# An antibody Fv against a Planctomycetia helix-turn-helix domain protein

A loop glutamate, met by arginine and serine side chains from the antibody, marks this site on a helix-turn-helix domain protein from Planctomycetia.

Target sequence: MVSVKEMAKILGVSPKTIYAMAEGEQIPFFRIGTGRGTLRFEVEEVKAALRQEAAGQGSSEPLKRAPSRHLS

Starting Fv: VH: QVQLVQSGAEVKKPGASVKVSCKASGYTNTVGSMNWMRQAPGQGLEWMGWIRLLSREIKYADKFQGRVTFTLDTSISTAYMELSRLRSDDTAVYYCARRDFGSYGLAYWGQGTLVTVSS VL: DVVMTQSPLSLPVTLGQPASISCRSSQSLLGPYGTTFLHWYLQKPGQSPQLLIYKVSNRFSGVPDRFSGSGSGTDFTLKISRVEAEDVGVYYCMQMSEDPRTFGQGTKLEIK

Here is the predicted structure of the unmutated complex.
């Protein structure tokens, strides 16, 4: 499991963005300790959740291949 | 596409317990939480708490602390809410609901389960 | 606990006319990371609540554009530009910025 700072680096976003995504339940996480605790992440679970949403589980526009639309 | 189907109506006597099930069908994953609400006849909505689907972390509303238990059986995609030491003012329709990824609001609601507590 | 107060609690409206519902919170709903988790639901007679507006002003999928939400901080408004017969029911605002998550009392919209 990785910290917020490590997860932010892996995804290329700020730590604030990781906290916002966790608060909005957009990525899976574990809370370690009492009260608010500390957030920890399983990297592959986070990537899987984000891949599913990008593939159209929660999106209307799946990633498209467009190699035939231009001449290189 | 996500559907939440709850168990059927129940009639209970004061002092008994009730366990309401909430089965997810269609696509589901371990992201987010299952929220439980209730609505007494002719009254507004009341939040009872949530359980996170991956970590199993739980938050109960203080009013229900000590009487309510949330559990999950992930092998059958089902969440449970058990309320004990029932009294007549626990008569209500009980709902499960989940957030949608893009909306952040409770987009998916079960059909509701009427629990009637009477002598 | 965050108290959510709706006004009015009863809203008779002439078909085709606009309607407006106010929701006020006892404290700011602006989260520490810049998100305001204030949502609007419609509960039609005999049905479960359905999400209309999320995060103050965003229409949920399939919600007609005659519904709009606005506000910030502690004051929020749901508007219906032209009420239709299918809009009858009880409207709830809900905050999910703090636990316990709380609802307004509901506003019953009726055609008069």
């Amino acid at each position: 499991m990785v910290s917020v700072k490590e997860m932010a680096k892996i995804l290329g976003v700020s730590p604030k963005t990781i906290y916002a995504m966790a608060e909005g339940e957009q990525i899976p996480f574990f809370r370690i300790g009492t009260g608010r605790g500390t957030l920890r992440f399983e990297v592959e679970e986070v990537k899987a959740a984000l891949r599913q949403e990008a593939a159209g589980q929660g999106s209307s526009e799946p990633l498209k291949r467009a190699p035939s639309r231009h001449l290189s | 596409q996500v559907q939440l189907v709850q168990s059927g109506a129940e009639v209970k006597k004061p002092g008994a317990s009730v366990k309401v099930s909430c089965k997810a069908s269609g696509y589901t994953n371990t992201v987010g939480s299952m929220n439980w609400m209730r609505q007494a006849p002719g009254q507004g909505l009341e939040w009872m708490g949530w359980i996170r689907l991956l970590s199993r972390e739980i938050k109960y509303a203080d009013k229900f602390q000590g009487r309510v238990t949330f559990t999950l059986d992930t092998s059958i995609s089902t969440a449970y809410m058990e309320l004990s030491r029932l009294r007549s003012d626990d008569t209500a329709v009980y709902y499960c609901a989940r957030r949608d990824f893009g909306s952040y609001g409770l987009a998916y609601w079960g059909q509701g389960t009427l629990v009637t507590v009477s002598s | 606990d965050v108290v959510m107060t709706q006004s009015p609690l009863s809203l008779p409206v002439t078909l085709g006319q606009p309607a407006s519902i106010s929701c006020r919170s006892s404290q700011s709903l602006l989260g520490p990371y810049g998100t305001t988790f204030l949502h609007w639901y419609l509960q039609k007679p005999g049905q479960s609540p359905q999400l209309l507006i999320y995060k103050v002003s965003n229409r949920f999928s399939g919600v007609p554009d005659r519904f709009s939400g606005s506000g910030s901080g502690t004051d929020f408004t749901l508007k219906i530009s032209r009420v239709e017969a299918e809009d009858v029911g009880v409207y709830y605002c809900m905050q999910m910025s703090e636990d316990p998550r709380t609802f307004g009392q509901g506003t019953k919209l009726e055609i008069k």

That glutamate is target Glu25. The heavy chain also covers target Gln26 through Arg31 and the helix bearing Gln52 and Glu53, while the light chain lies against the helix around target Glu23. Numbering is sequential along each chain and follows no antibody scheme. All structures and outcomes here are computational predictions, untested by experiment.

## The heavy chain around target Glu25 and Gln26

The first step, heavy-chain p.Phe101Trp, ranks higher than the start and becomes the working design. Both rings rest against target Gln26 and Glu53, but with tryptophan this CDR-H3 position also forms backbone hydrogen bonds with Gln26. These probably outweigh the contact between heavy-chain Leu54 and target Phe30, which is lost as the pose shifts.

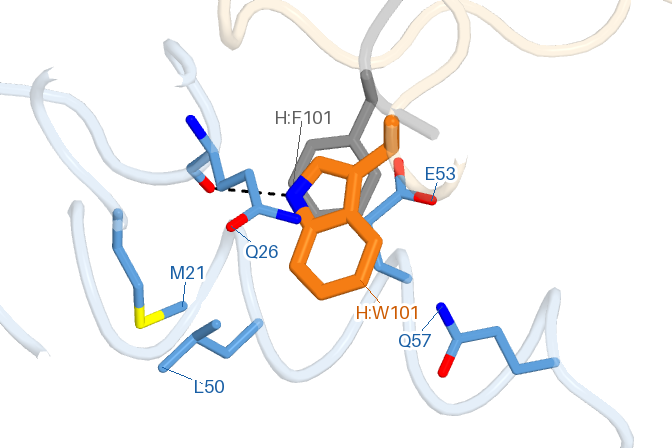
Heavy-chain p.Phe101Trp, with the old side chain gray, the new one orange, and target residues including Gln26 and Glu53 blue. These views use one predicted model apiece and draw its polar contacts as dashes; the text goes by what most predictions agree on, which may be fewer bonds.

Heavy-chain p.Gly32Tyr comes out behind in the prediction and is dropped. The CDR-H1 tyrosine only grazes target Glu25, as glycine does, and Glu53. Heavy-chain Trp101 loses a backbone hydrogen bond to target Gln26, and light-chain Arg101 its salt bridge to target Glu25, suggesting that the bulk displaces its neighbors.

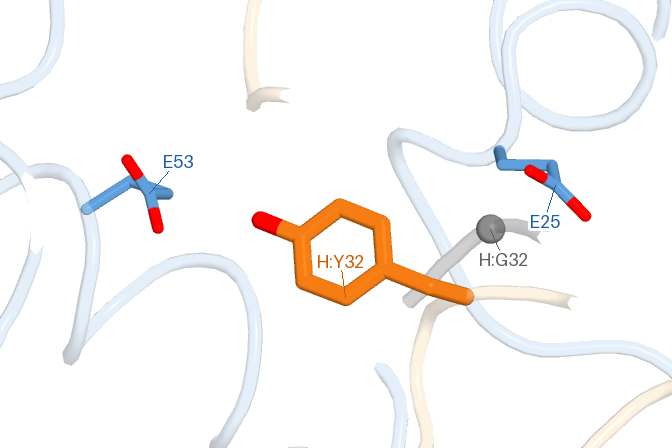
Heavy-chain p.Gly32Tyr beside target Glu25 and Glu53.

With heavy-chain p.Asn29Gly and p.Trp101Phe together, predicted binding is weaker, and neither is kept. Glycine gives up asparagine's hydrogen bond to target Glu53, and phenylalanine forfeits the backbone bonds with target Gln26. This agrees with the first step, but leaves the glycine's share unknown.

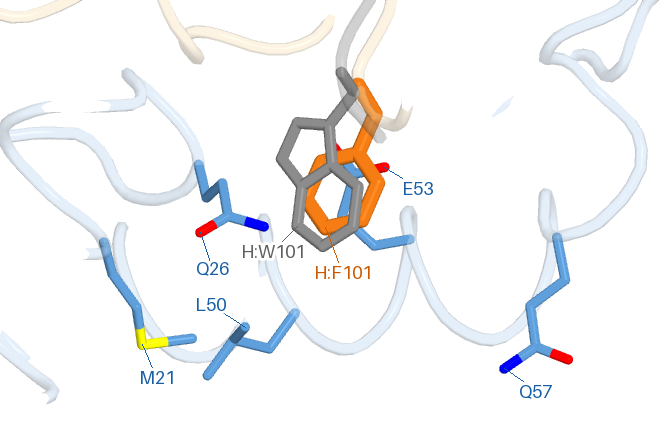
Heavy-chain p.Trp101Phe with target Met21, Gln26 and Glu53.

Heavy-chain p.Arg99Ser ranks lower, so arginine stays. In CDR-H3, arginine lies against target Gly24 and pairs with the charge of Glu25, whereas serine offers Glu25 only a hydrogen bond. Bonds to target Gln26 and Glu53 also disappear, so the long, positive side chain may steady the wider interface.

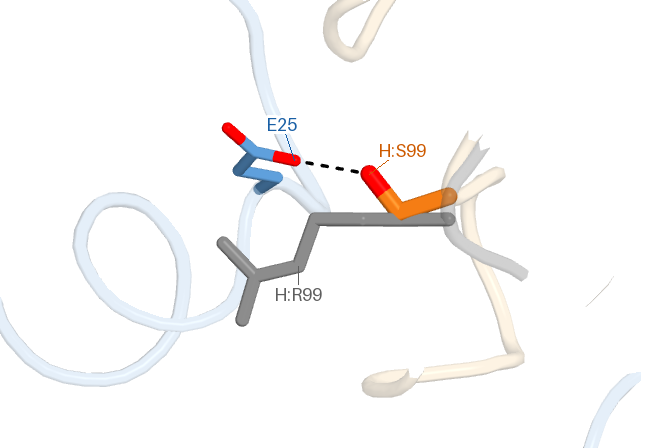
Heavy-chain p.Arg99Ser at target Glu25, with the old binder overlaid on the new pose.

## CDR-L1 and the helix at target Glu23

Light-chain p.Thr35Asn is more likely to bind, by the model, and is carried forward. Threonine has no stable contact, while asparagine hydrogen-bonds to target Glu23 and the backbone of Ala20. Its amide reaches farther than threonine's hydroxyl, which plausibly closes the gap.

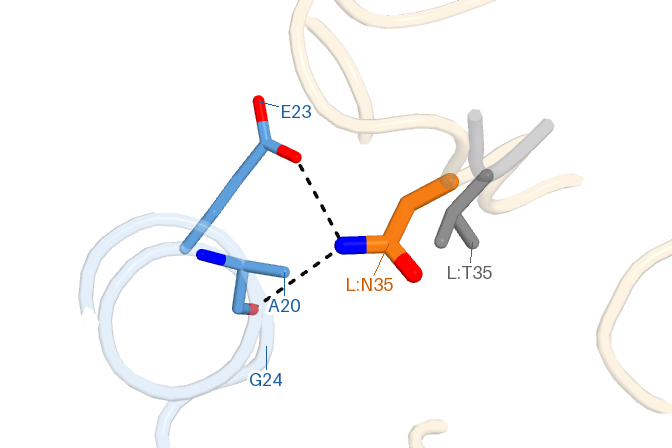
Light-chain p.Thr35Asn with target Ala20, Glu23 and Gly24.

Light-chain p.Gly31Thr and p.Pro32Glu together come out ahead in the prediction and join the working design. Both old residues merely brush target Glu23. Threonine now packs against it and donates a hydrogen bond, while the new glutamate only skims target Lys16. Light-chain Tyr33 and Asn35 also settle onto Glu23. A closer fit there is a likely cause, though neither mutation is tested alone.

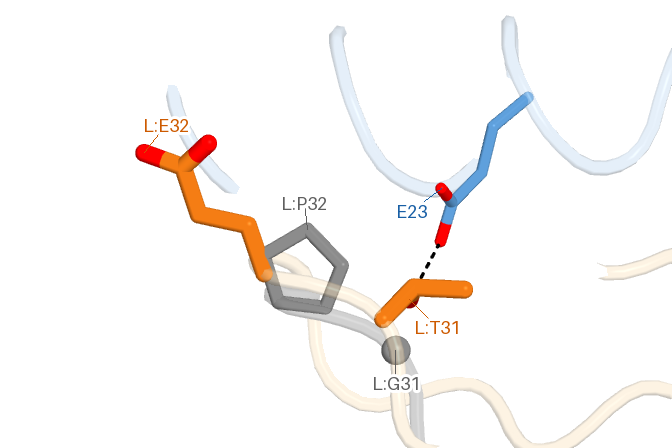
Light-chain p.Gly31Thr and p.Pro32Glu near target Glu23.

## CDR-H2, CDR-H1 and the light-chain framework

Heavy-chain p.Leu54Asn gives stronger predicted binding and is retained. Like leucine, asparagine sits against target Pro28, but it adds a hydrogen bond to the backbone of Phe29. Although these target side chains are nonpolar, their accessible backbone appears to favor a polar partner in CDR-H2.

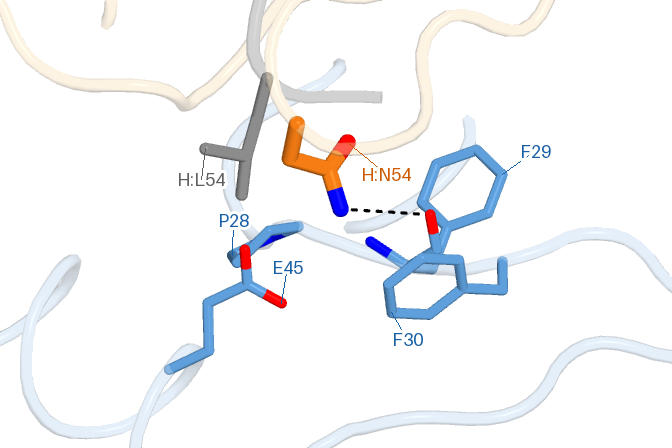
Heavy-chain p.Leu54Asn with target Pro28, Phe29 and Phe30.

Heavy-chain p.Gly32Glu ranks lower and is set aside. Unlike glycine, glutamate presses against target Glu25, bringing like charges together. Some contacts form elsewhere, but heavy-chain Val31 leaves target Ala49, and light-chain Arg101 again loses its salt bridge. Since neutral tyrosine also ranks lower here, crowding may matter as well as charge.

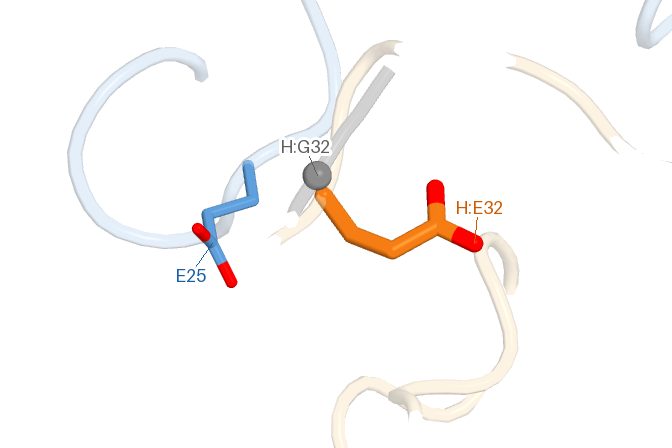
Heavy-chain p.Gly32Glu beside target Glu25.

Pairing heavy-chain p.Tyr27Thr with light-chain p.Tyr54His leaves predicted binding about the same, and the working design stands. Threonine loses the tyrosine's packing against target Gln52, and heavy-chain Thr28 loses its backbone bond to that residue. The framework histidine gives up a faint contact with target Glu61. These contacts seem dispensable.

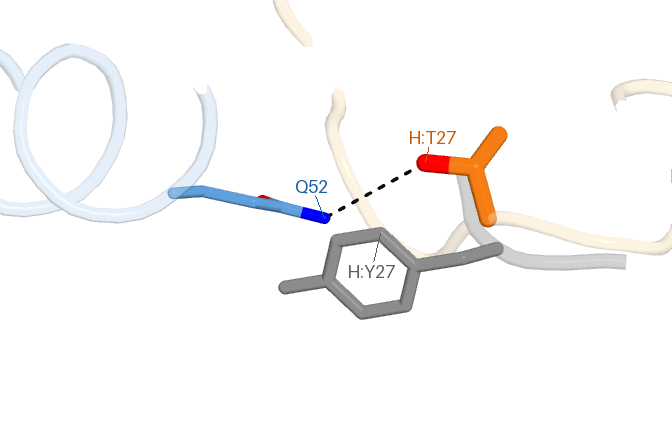
Heavy-chain p.Tyr27Thr at target Gln52, with the old binder overlaid on the new pose.

## Packing along target Tyr19 to Pro28

Light-chain p.Tyr33Asp is far less likely to bind, by the model, and is discarded. Tyrosine spreads across target Tyr19, Ala20 and Glu23 and hydrogen-bonds to Arg36. The variant cannot be placed reliably, so its contacts are unknown. Exchanging a broad ring for a negative charge near target Glu23 is a plausible cause.

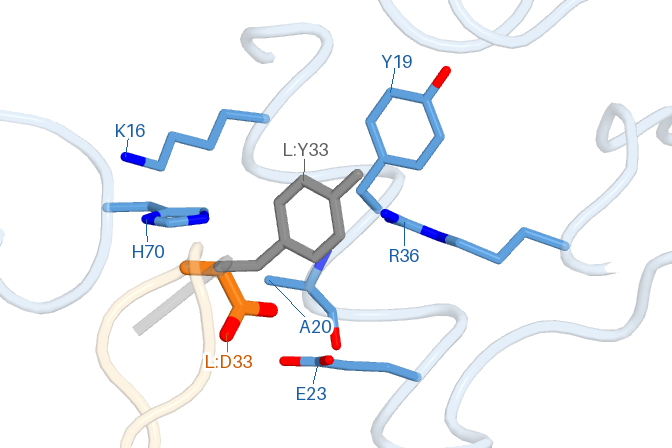
Light-chain p.Tyr33Asp overlaid on the earlier design's pose, with target Tyr19, Ala20, Glu23 and Arg36.

Heavy-chain p.Val31Lys with p.Arg99Gln comes out far behind in the prediction, and both are dropped. Valine nestles among target Gln26, Ile27, Pro28 and Ala49, whereas lysine hardly reaches Glu53. Glutamine reduces the salt bridge with target Glu25 to a hydrogen bond. Lost nonpolar packing and lost charge pairing may both contribute, but this step cannot separate them.

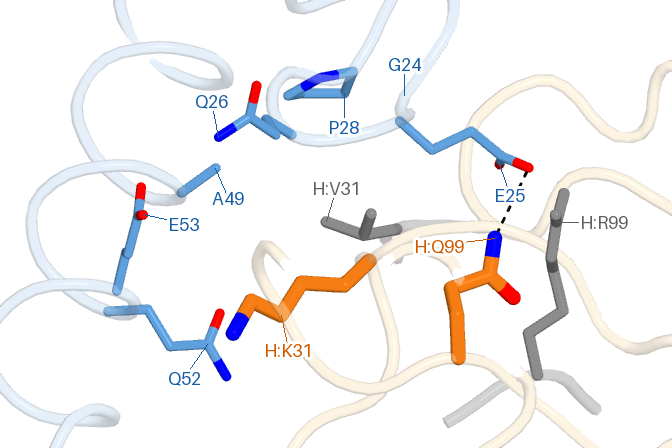
Heavy-chain p.Val31Lys and p.Arg99Gln with target Glu25, Gln26, Pro28 and Ala49.

Heavy-chain p.Tyr104Thr ranks about level and is not adopted. Threonine preserves the packing against target Gly24 and Gln26 without tyrosine's hydrogen bond to Gln26, suggesting that neither that bond nor the ring is essential.

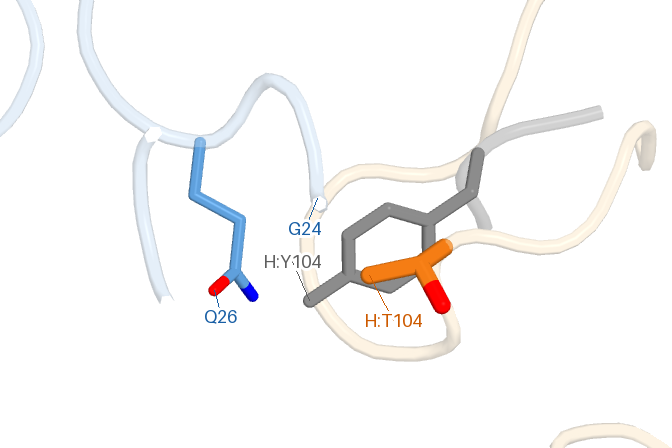
Heavy-chain p.Tyr104Thr with target Gly24 and Gln26.

After light-chain p.Thr31His, predicted binding is weaker, so threonine remains. Histidine keeps both the hydrogen bond and the packing with target Glu23, but light-chain Tyr33 and Asn35 no longer pack there. The larger ring may keep its place at its neighbors' expense.

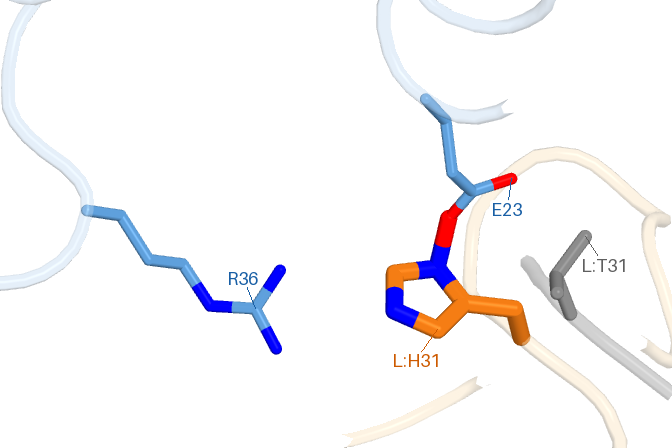
Light-chain p.Thr31His with target Glu23 and Arg36.

## The rim near target Arg36, Ser60 and Glu61

Heavy-chain p.Gly102Ala comes out about even in the prediction, and glycine stays. Only glancing contacts with target Gln26 and Glu61 are lost, and alanine makes no lasting ones of its own.

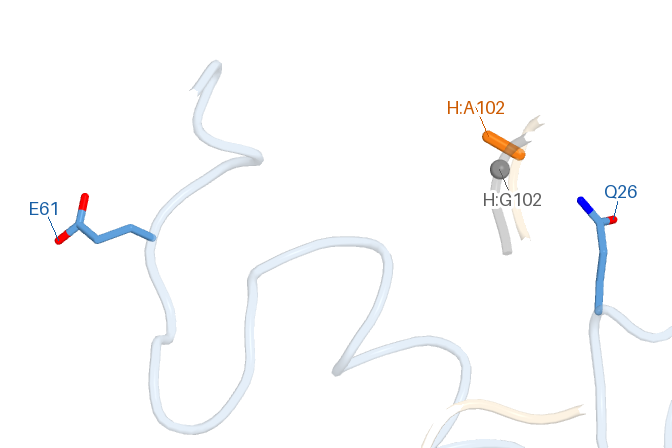
Heavy-chain p.Gly102Ala near target Gln26 and Glu61.

Light-chain p.Ser61Arg leaves the ranking essentially unchanged and is not kept. The CDR-L2 serine scarcely meets target Ser60, and arginine finds no steady partner. Elsewhere, contacts with target Gln52 lapse while heavy-chain Arg99 gains a bond to the backbone of target Glu23.

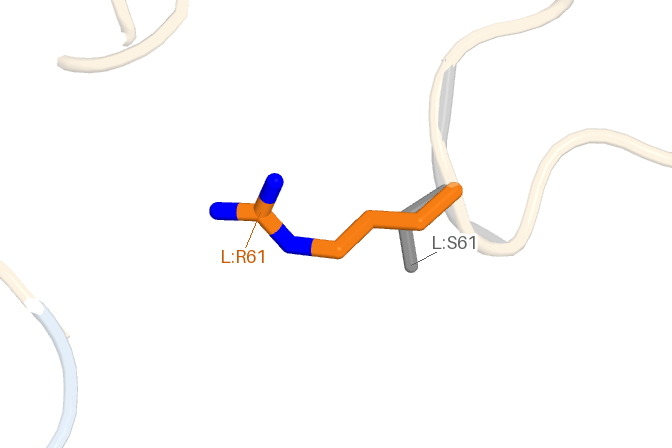
Light-chain p.Ser61Arg, with the old binder overlaid on the new pose and no target residue near enough to draw.

Light-chain p.Glu32Leu is about as likely to bind, by the model, so glutamate is retained. In the working design it now forms a salt bridge with target Arg36, whereas leucine only brushes target Lys16. The bridge may add little, or be offset by a new bond from heavy-chain Arg99 to the backbone of target Glu23.

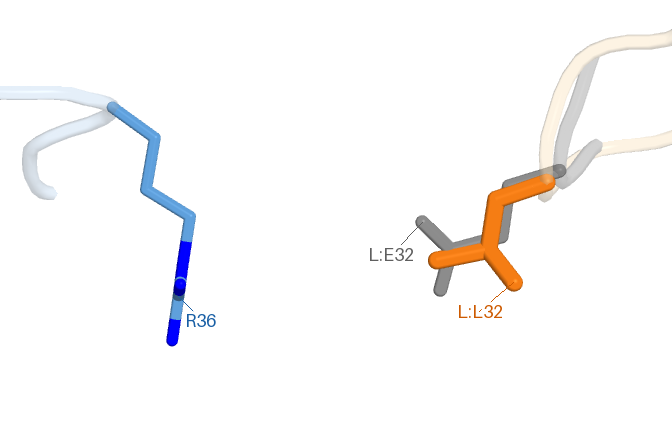
Light-chain p.Glu32Leu beside target Arg36.

Heavy-chain p.Ser103Asn ranks lower and is rejected. Serine lightly touches target Glu61 and asparagine has no stable contact, so local contacts do not explain the result. The shifted pose may: despite gains elsewhere, packing is lost between heavy-chain Val31 and target Ala49, and between heavy-chain Arg99 and target Glu25.

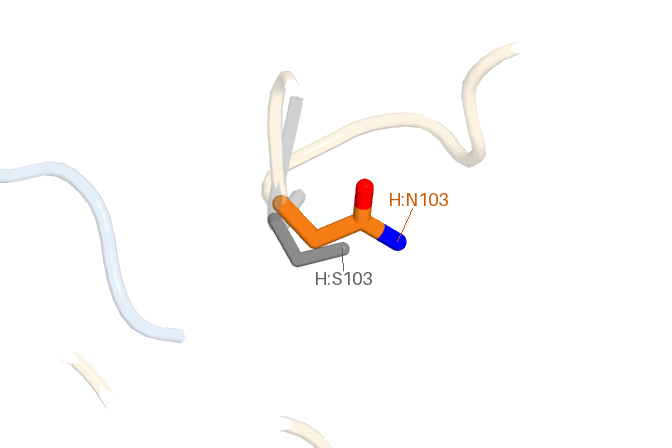
Heavy-chain p.Ser103Asn, with no target residue near enough to draw.

## The whole interface

The best design overall carries heavy-chain p.Leu54Asn and p.Phe101Trp with light-chain p.Gly31Thr, p.Pro32Glu and p.Thr35Asn. It ranks far higher than the start, and its interface is predicted with confidence.

Final Fv: VH: QVQLVQSGAEVKKPGASVKVSCKASGYTNTVGSMNWMRQAPGQGLEWMGWIRLNSREIKYADKFQGRVTFTLDTSISTAYMELSRLRSDDTAVYYCARRDWGSYGLAYWGQGTLVTVSS VL: DVVMTQSPLSLPVTLGQPASISCRSSQSLLTEYGNTFLHWYLQKPGQSPQLLIYKVSNRFSGVPDRFSGSGSGTDFTLKISRVEAEDVGVYYCMQMSEDPRTFGQGTKLEIK

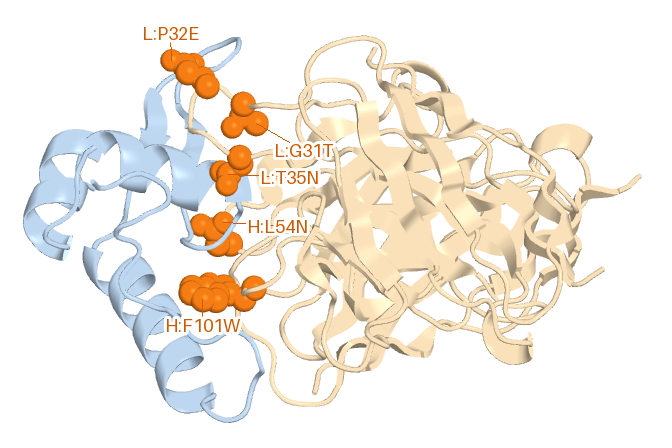
The final complex, with the target pale blue, the binder pale orange, and side chains that differ from the start as orange spheres.

The predictions favor positive charge around target Glu25, supplied by heavy-chain Arg99 alongside heavy-chain Arg52 and light-chain Arg101. They favor a compact nonpolar side chain, heavy-chain Val31, against target Ile27 and Pro28, and hydrogen bonds to the target backbone from heavy-chain Trp101 and Asn54. At the helix bearing target Glu23, they favor aromatic light-chain Tyr33 flanked by small hydrogen-bond donors, light-chain Thr31 and Asn35.

Heavy-chain positions 27, 102 and 104 and light-chain positions 32, 54 and 61 tolerate the mutations tried. In the heavy chain, the predictions argue against bulk at Gly32, asparagine in place of Ser103, a neutral replacement for Arg99 and, less certainly, lysine in place of Val31. In the light chain, they argue against histidine in place of Thr31 and especially against trading the ring of Tyr33 for a short acidic side chain.